# An antibody Fv against CutA, variant by variant

The starting design is an antibody Fv that sits against the divalent-cation tolerance protein CutA, from a Gemmatimonadota bacterium, through its heavy-chain loops.

Target sequence: MGDTGAAADATVVDEGAEVVTVLMTAPGAGAAAEVVGQLVEERLVACGNILPGAVSIYRWEGEVHRDDESVVILKTTRRLLSRVLARAEQLHPYDVPELLVHEVADGAGAYLDWVRRECRPGAGA

Starting design: VH: QVQLVQSGAEVKKPGSSVKVSCKASGYLYILKYIEWVRQAPGQGLEWMGIINSRNGNTDYNQRFKGRVTITADESTSTAYMELSSLRSEDTAVYYCARAKGRRRYILGLWGQGTLVTVSS VL: DIVMTQTPLSLSVTPGQPASISCRSSQSVLSEGGTNNLHWYLQKPGQSPQLLIYEGTKRFSGVPDRFSGSGSGTDFTLKISRVEAEDVGVYYCMQTFNFPHTFGQGTKLEIK

Structure prediction before any mutation:
């Protein structure tokens, strides 16, 4: 099995540049905006969409709760993901915030490129 | 029922140390942010410090000048506050407290208090 | 450190009458996102403190609706619409905007 020439066609994919989304909930649009604003300011995310009006029903420490919440969709890159999760947890008013990562299967190229460009912590003003 | 249960009252001599325990019971998950507050006889509440039980990070009120050490043991659901180089003005009731809901720093759950008496 | 100043330090109230307690912080405790990091506690005689109001205005679970909080930024008020015998104790405001967290001096509420 002498496979001498096949590997030349493989394309190197920078998985770190892959766009991902992070689903987050917060105890209202104001709290959400504070977290998102700081993440954008630090260039850890390109944006966060804040969707108010969620009703969350859950069990916490033996009791069932019903809270009004806002849902947030953060856009970042895989390279920054661990930093985004850590920083969001630090900023978040909850002890155990919802921070769920979702793969982006495909997207409009110009939008994905914009996300990659904006996610550059330390790039300054 | 969810509770924070603290160790019993102590009488200490000046210059010694005291270590107060705070154990979570009931439906409480692993300790989260645990804050410590003290109250001298007839006085108000004084914040001593906080621990993040997940990573061990602490913040202390600088009034104690490094005499306070807060630790947590997740395997036993217990936090500890140690105050060293005790003085008579350290006579107080010492409380542990934490959030009851999901929001940190909103102290909905308090231990019963531990009286520490420092006398010569 | 953020200094929390309560007034008055002592109240004597006839049962059924209203009471009002002021808390002023030396700097704003309002987060950019609109959350006031100011909470109110009651310590009844011989008991641990108990949470009454959080984030300036929100009543904690099980707290009677005669308790209300108002204010924003640096100036906050706790009101009791009709004082009852079980409301006796010392009321504290607490800021959680910055470390160290700090309490007001306390307001002792008595009947009569």
């Amino acid at each position: 099995m002498g496979d001498t020439g096949a590997a030349a066609d493989a394309t190197v994919v920078d998985e770190g540049a892959e766009v991902v989304t992070v689903l987050m909930t917060a105890p209202g649009a104001g709290a959400a905006a504070e977290v998102v604003g700081q993440l954008v300011e630090e260039r850890l995310v390109a944006c966060g969409n804040i969707l108010p009006g969620a009703v969350s029903i859950y069990r916490w420490e033996g009791e069932v709760h019903r809270d009004d919440e806002s849902v947030v969709i953060l856009k970042t890159t895989r390279r920054l993901l661990s930093r985004v999760l850590a920083r969001a947890e630090q900023l978040h008013p909850y002890d155990v915030p919802e921070l769920l990562v979702h793969e982006v299967a495909d997207g409009a190229g110009a939008y994905l490129d914009w996300v990659r460009r904006e996610c550059r912590p330390g790039a300054g003003a | 029922q969810v509770q924070l249960v603290q160790s019993g009252a102590e009488v200490k001599k000046p210059g010694s140390s005291v270590k107060v325990s705070c154990k979570a019971s009931g439906y409480l998950y692993i300790l989260k942010y645990i804050e410590w507050v003290r109250q001298a006889p007839g006085q108000g509440l004084e914040w001593m410090g906080i621990i993040n039980s997940r990573n061990g990070n602490t913040d202390y009120n600088q009034r104690f000048k490094g005499r306070v050490t807060i630790t947590a043991d997740e395997s036993t659901s217990t936090a500890y506050m140690e105050l060293s180089s005790l003085r008579s003005e350290d006579t107080a009731v010492y409380y542990c407290a934490r959030a009851k809901g999901r929001r940190r720093y909103i102290l909905g759950l308090w231990g019963q208090g531990t009286l520490v008496t420092v006398s010569s | 450190d953020i200094v929390m100043t309560q007034t008055p330090l002592s109240l004597s109230v006839t049962p059924g009458q209203p009471a009002s307690i002021s808390c002023r912080s030396s700097q704003s405790v309002l987060s950019e996102g609109g959350t006031n990091n100011l909470h109110w506690y009651l310590q009844k005689p011989g008991q641990s403190p108990q949470l009454l109001i959080y984030e300036g205005t929100k009543r904690f679970s099980g707290v009677p609706d005669r308790f209300s909080g108002s204010g924003s930024g640096t100036d906050f008020t706790l009101k009791i619409s009709r004082v009852e015998a079980e409301d006796v104790g010392v009321y504290y405001c607490m800021q959680t905007f910055n470390f160290p967290h700090t309490f007001g001096q306390g307001t002792k509420l008595e009947i009569k």

Binder residues carry H: for the heavy chain or L: for the light chain, and residues without a prefix belong to the target. Numbering runs sequentially along each chain, not by an antibody scheme. All structures and binding effects here are computed, not measured.

In CDR-H3, H:Arg102 lies against Tyr58, Trp60 and Tyr94 and forms salt bridges with Asp67 and Glu69. H:Arg103 rests on Pro27 and Tyr94, while H:Arg104 hydrogen-bonds to the target backbone between Glu89 and Tyr94. H:Arg98 pairs with Glu61, and H:Arg54 of CDR-H2 with Glu89. CDR-H1 covers Trp60, Glu61, Gly62 and Asp95.

Each variant is made from the incumbent, the best design so far, and compared with it.

## CDR-H3 and CDR-H1

What happens with H:Arg102 to His and H:Arg103 to Met?

Prediction: The variant is predicted to bind far worse. No reliable pose emerges, so its contacts are unknown. Histidine is short and mostly neutral, and probably cannot replace arginine between the aromatic rings and acids, although methionine may share the blame.

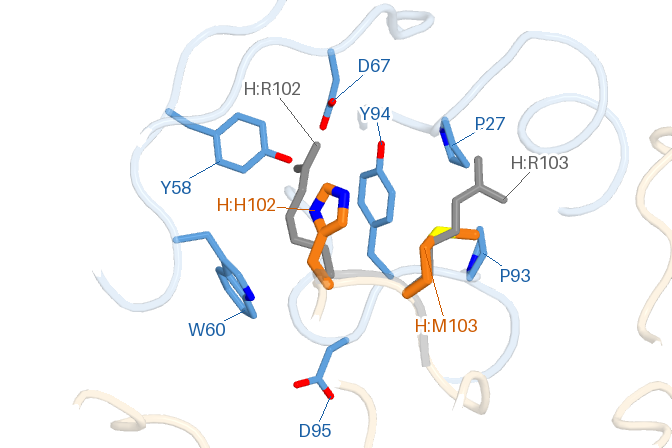
H:Arg102 to His and H:Arg103 to Met, with old side chains gray, new ones orange, and target residues including Tyr58, Asp67 and Tyr94 blue. Here and below, any dashes link polar atoms that lie close in one sampled model; the discussion ignores those that don't recur across predictions.

How do H:Lys32 to His and H:Gly101 to Tyr fare?

Prediction: Predicted binding is weaker, and the variant cannot be placed with confidence. In the incumbent, the lysine lies on Asp95 and the glycine grazes Trp60. A tyrosine could crowd that spot or reshape the loop.

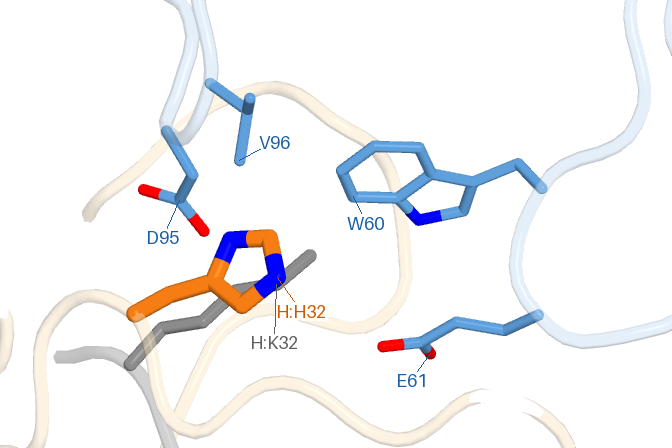
H:Lys32 to His near Trp60, Glu61 and Asp95.

What about H:Tyr27 to Lys with H:Tyr29 to Phe?

Prediction: Predicted binding is about the same, and the incumbent stays. H:27 lets go of Glu61 and Gly62, H:29 leaves Trp60 and only brushes Glu61, and H:Arg54 loses its salt bridge to Glu89. These contacts seem dispensable here.

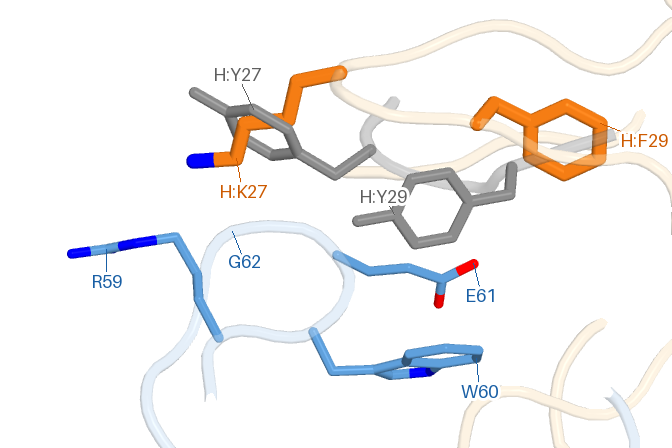
H:Tyr27 to Lys and H:Tyr29 to Phe beside Trp60, Glu61 and Gly62.

What follows from H:Leu28 to Thr and H:Arg104 to Lys?

Prediction: The pair is predicted to boost binding, and both mutations carry forward. Threonine stays on Glu61. Lysine hydrogen-bonds to the backbone of Gln90 in place of Tyr94, keeps the bonds to Glu89, His92 and Pro93, and lies along Pro93, Tyr94 and Asp95. Its amine plausibly suits the carbonyls at this helix end, but neither mutation is tested alone. Elsewhere, H:Tyr33 meets Asp95 and H:Arg102 loses its hydrogen bond to Tyr94.

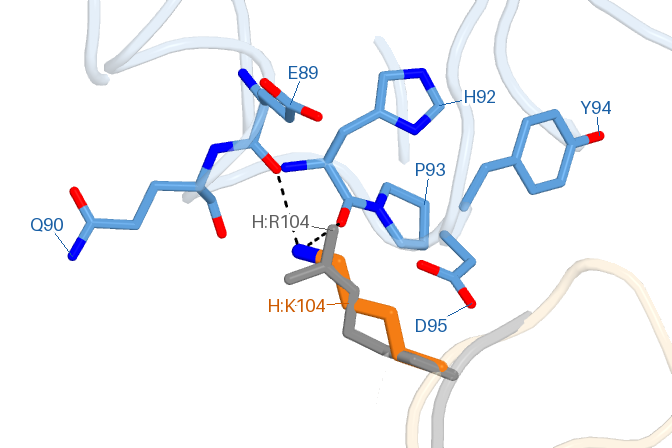
H:Arg104 to Lys among Glu89, Gln90, His92 and Pro93.

## Around target Trp60 and Glu61

What is the effect of H:Lys32 to Ile plus H:Arg98 to Glu?

Prediction: This is a poorer predicted binder, with no dependable pose. In the incumbent, both original residues form salt bridges with Glu61. Removing their positive charges and adding an acid probably turns attraction into repulsion.

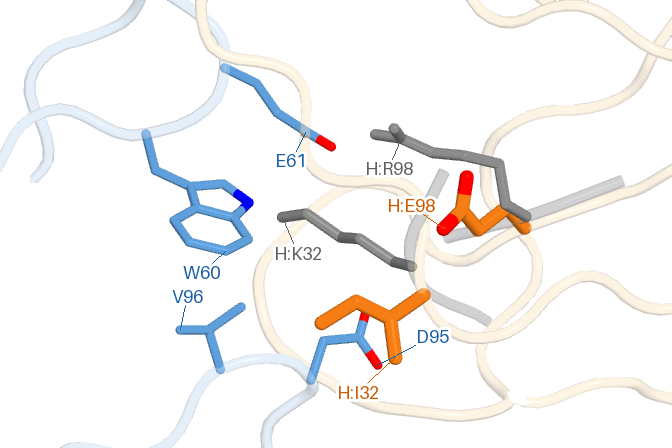
H:Lys32 to Ile and H:Arg98 to Glu near Glu61 and Asp95.

How about H:Thr28 to Ser with H:Arg98 to Tyr?

Prediction: The combination is computed to be highly unfavorable, and its placement is uncertain. Both original residues touch Glu61. Serine removes only a methyl group, so the missing arginine charge is the likelier cause.

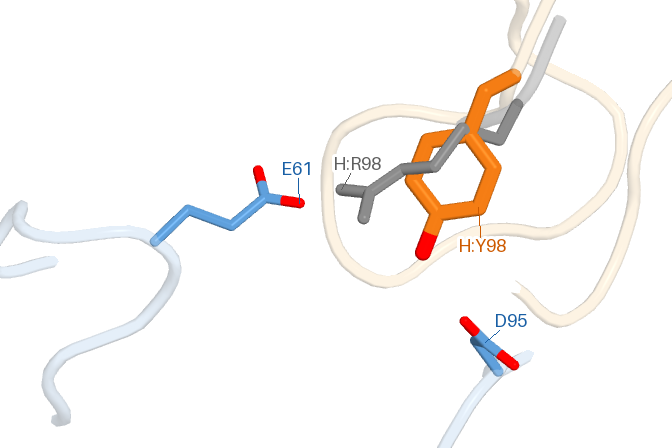
H:Arg98 to Tyr beside Glu61 and Asp95.

What does H:Lys32 to Gly do alone?

Prediction: The variant is predicted to bind better and becomes the incumbent. Glycine gives up the Glu61 salt bridge and the contact with Trp60, and hardly reaches Asp95, yet H:Arg102 regains its hydrogen bond to Tyr94. Removing the side chain may let neighboring loops settle, which would be worth more here than the salt bridge.

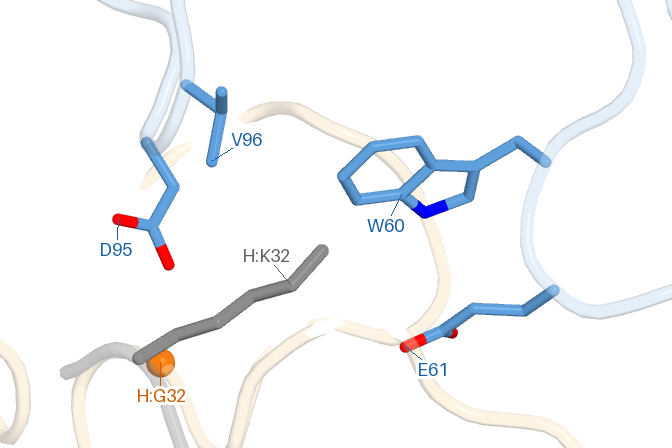
H:Lys32 to Gly near Trp60, Glu61 and Asp95.

What comes of H:Tyr29 to Glu and H:Arg102 to Tyr?

Prediction: Predicted binding is much weaker, and no trustworthy pose is found. Glutamate replaces a ring on Trp60 with negative charge close to Glu61. Tyrosine at H:102 might still stack with the target's rings, but it cannot form salt bridges with Asp67 and Glu69.

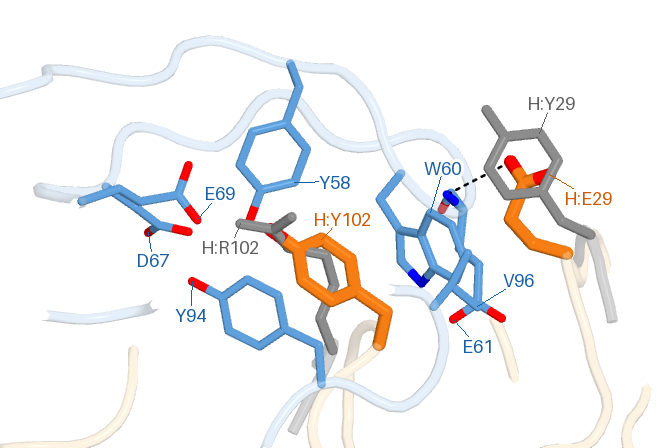
H:Arg102 to Tyr and H:Tyr29 to Glu with Trp60, Asp67, Glu69 and Tyr94.

## CDR-L1 and the heavy-chain loops

Do H:Asn57 to Thr and L:Val29 to Leu change anything?

Prediction: The pair is computed to be roughly neutral and is not kept. Neither position holds a steady contact with the target before or after, which fits the outcome.

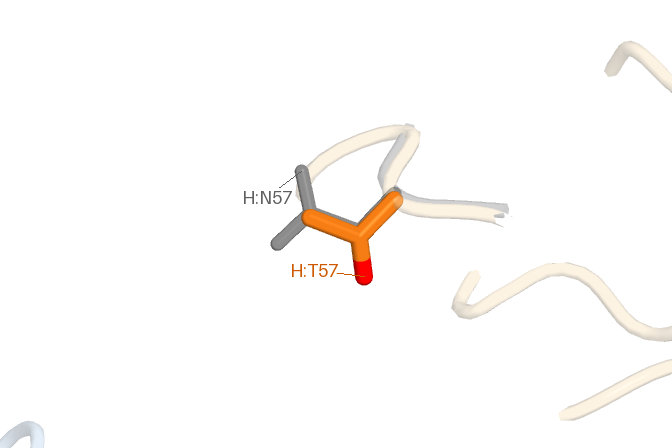
H:Asn57 to Thr, with no target residue close enough to draw.

Where do H:Tyr29 to His and L:Gly33 to Arg lead?

Prediction: They are predicted to diminish binding. Histidine loses Trp60, while arginine lies on Gly30, Ala33 and Glu34 without glycine's backbone hydrogen bond to Glu34. The disturbance appears to spread: H:Arg102 loses its Asp67 salt bridge and Tyr94 hydrogen bond, and H:Lys104 comes off Asp95.

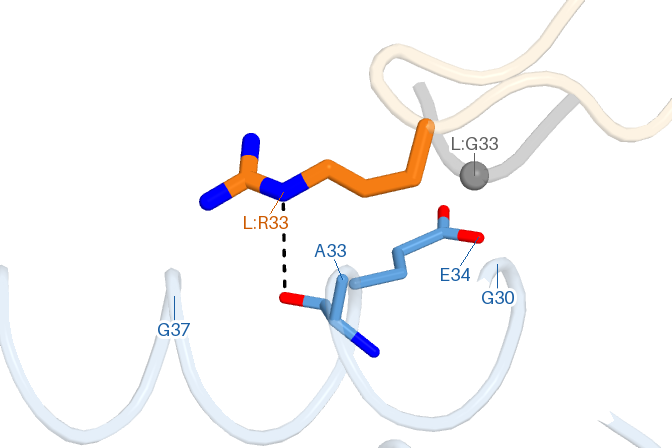
L:Gly33 to Arg beside Gly30, Ala33 and Glu34.

What results from H:Tyr33 to Phe with L:Gly33 to Pro?

Prediction: The variant is predicted to bind worse. Phenylalanine sits on Asp95 just as tyrosine does. Proline touches Gly30, but the backbone hydrogen bond to Glu34 disappears. Proline has no amide hydrogen and stiffens the loop, so it is the more plausible cause.

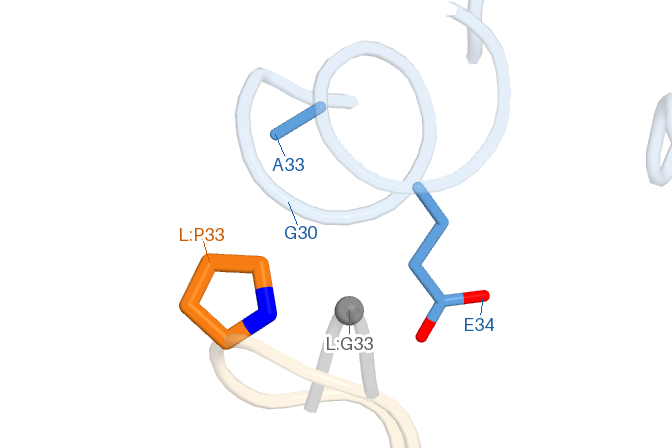
L:Gly33 to Pro beside Gly30, Ala33 and Glu34.

How do H:Thr28 to Leu and H:Ile30 to Thr perform?

Prediction: This is a better predicted binder and the new incumbent. Leucine returns to H:28, resting against Glu61 where the incumbent's threonine makes a hydrogen bond. H:30 trades packing against Val96 for faint contact with Glu61, Asp95 and Val96. These contacts do not readily explain the gain.

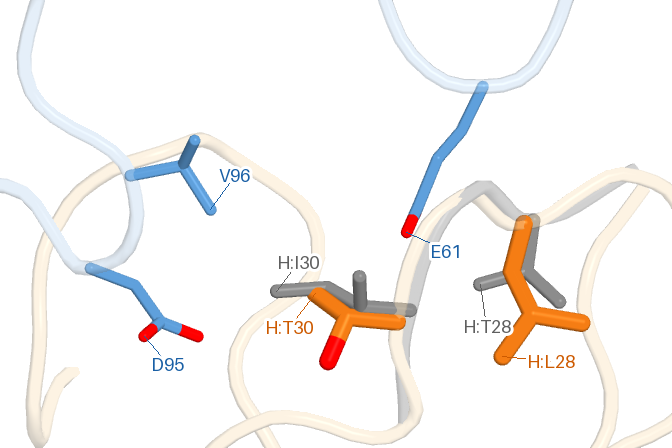
H:Ile30 to Thr and H:Thr28 to Leu near Glu61, Asp95 and Val96.

## CDR-H3 and the target's loops and helices

What happens with H:Arg98 to Tyr and L:Glu32 to Tyr?

Prediction: Together they are predicted to diminish binding sharply. L:Tyr32 lies on Ala33 and Glu34 and removes a like-charge pairing with Glu34, while H:Tyr98 offers Glu61 a hydrogen bond and packing instead of a salt bridge. H:Tyr29 loses Trp60 and Glu61, and H:Arg102 loses Asp67. New contacts from H:Gly101 and H:Arg103 apparently cannot compensate.

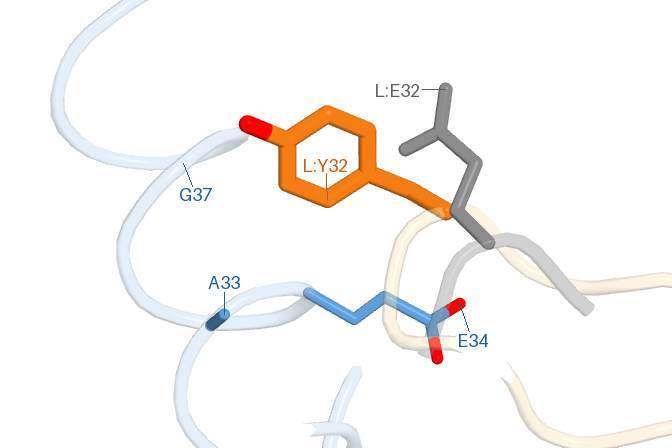
L:Glu32 to Tyr near Ala33, Glu34 and Gly37.

What about H:Thr30 to Leu plus H:Arg103 to Phe?

Prediction: The pair is computed to be unfavorable. Leucine settles on Val96, phenylalanine adds Pro93 to the contacts with Pro27 and Tyr94, and H:Arg54 pairs with Glu89. However, H:Arg102 loses its Asp67 salt bridge and Tyr94 hydrogen bond, which may outweigh those gains.

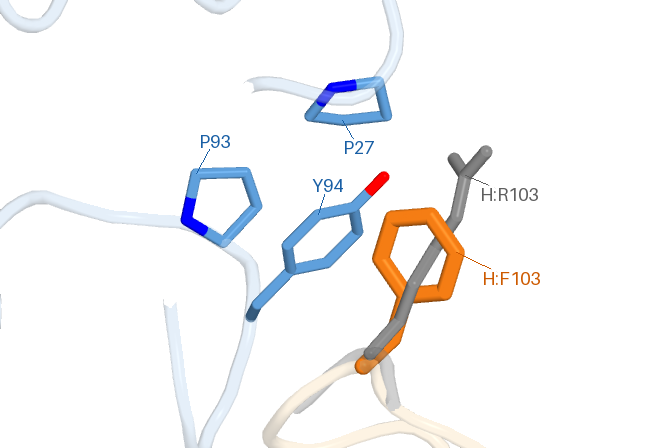
H:Arg103 to Phe with Pro27, Pro93 and Tyr94.

What is the effect of H:Leu28 to Arg and H:Lys104 to Glu?

Prediction: The variant is a far poorer predicted binder, and its pose is unresolved. Arginine could in principle suit Glu61, where leucine rests. Glutamate is the stronger suspect, since it cannot donate lysine's hydrogen bonds to the carbonyls of Glu89, Gln90 and His92.

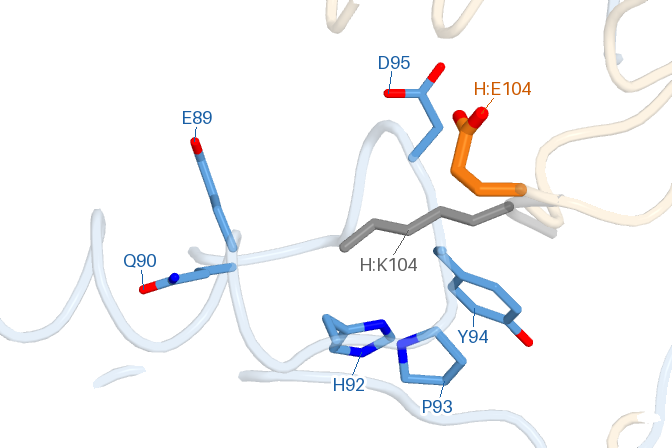
H:Lys104 to Glu, laid onto the incumbent's pose, near Glu89, Gln90 and His92.

How do H:Tyr29 to Met and L:Gly33 to His fare?

Prediction: Predicted binding is weaker. Methionine keeps Trp60 and exchanges Glu61 for Val96. Histidine lies on Gly30 and Glu34, but neither it nor L:Ser31 retains a hydrogen bond to Glu34. H:Arg102 again loses its bonds to Asp67 and Tyr94, suggesting that packing is a poor trade for these polar contacts.

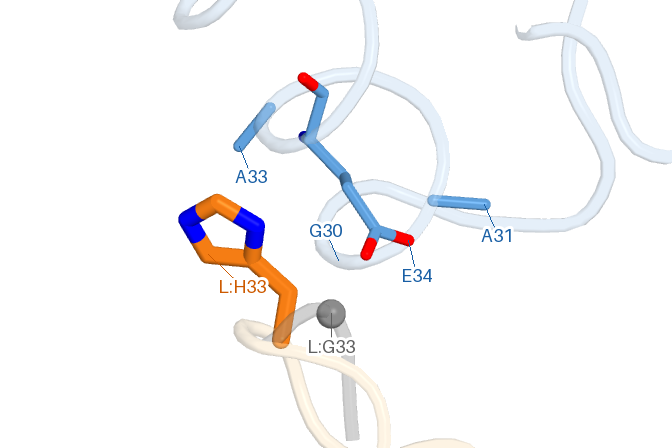
L:Gly33 to His beside Gly30, Ala31, Ala33 and Glu34.

What follows from H:Leu28 to Asn with H:Arg98 to His?

Prediction: The variant is predicted to bind much worse. Asparagine leaves Glu61, and histidine only skims Glu61 and Asp95, probably too short and too weakly charged for the salt bridge. The H:Gly101 backbone gains hydrogen bonds to Trp60 and Glu61, but H:Tyr29 loses both residues and H:Arg54 loses its bond to the Asp95 backbone.

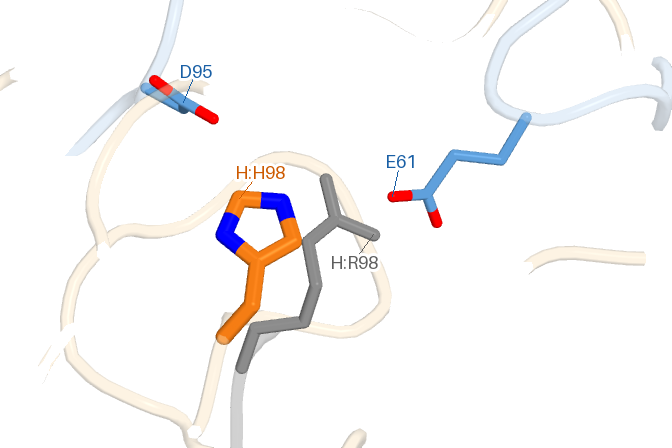
H:Arg98 to His beside Glu61 and Asp95.

## The whole interface

The best design carries H:Ile30 to Thr, H:Lys32 to Gly and H:Arg104 to Lys. It is predicted to bind far better than the start, and its interface is modelled with moderate confidence.

Final design: VH: QVQLVQSGAEVKKPGSSVKVSCKASGYLYTLGYIEWVRQAPGQGLEWMGIINSRNGNTDYNQRFKGRVTITADESTSTAYMELSSLRSEDTAVYYCARAKGRRKYILGLWGQGTLVTVSS VL: DIVMTQTPLSLSVTPGQPASISCRSSQSVLSEGGTNNLHWYLQKPGQSPQLLIYEGTKRFSGVPDRFSGSGSGTDFTLKISRVEAEDVGVYYCMQTFNFPHTFGQGTKLEIK

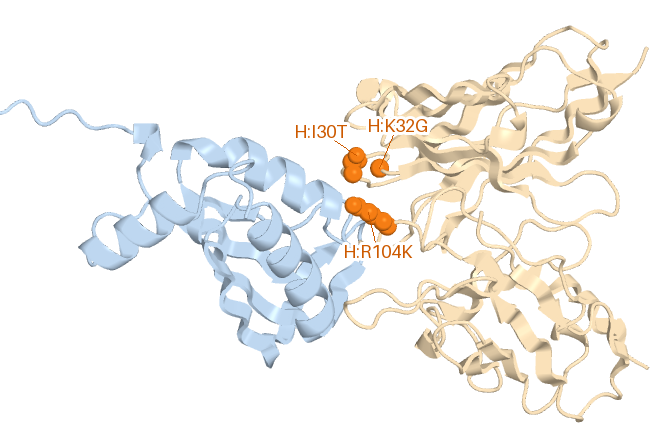
The final complex, with the target pale blue, the binder pale orange, and side chains that differ from the start as orange spheres.

The predictions favor a positively charged CDR-H3 against this acidic, aromatic surface. H:Arg98 pairs with Glu61, H:Arg102 lies on the target's rings while reaching Asp67 and Glu69, and H:Lys104 meets the backbone from Glu89 to Pro93. Between them, H:Arg103 covers Pro27 and Tyr94.

Around that core, they favor glycine at H:32, the only mutation tested alone, and glycine at L:33, whose backbone bonds to Glu34. H:28 accepts leucine or threonine, the best design has a small polar residue at H:30, and H:29 fares best as tyrosine or phenylalanine.

Because the other mutations come in pairs, individual blame remains an inference. Still, the predictions argue against replacing the arginines at H:98, H:102 or H:103, placing acids at H:29, H:98 or H:104, and adding a side chain at L:33. They also disfavor extra packing that costs H:Arg102 its polar contacts.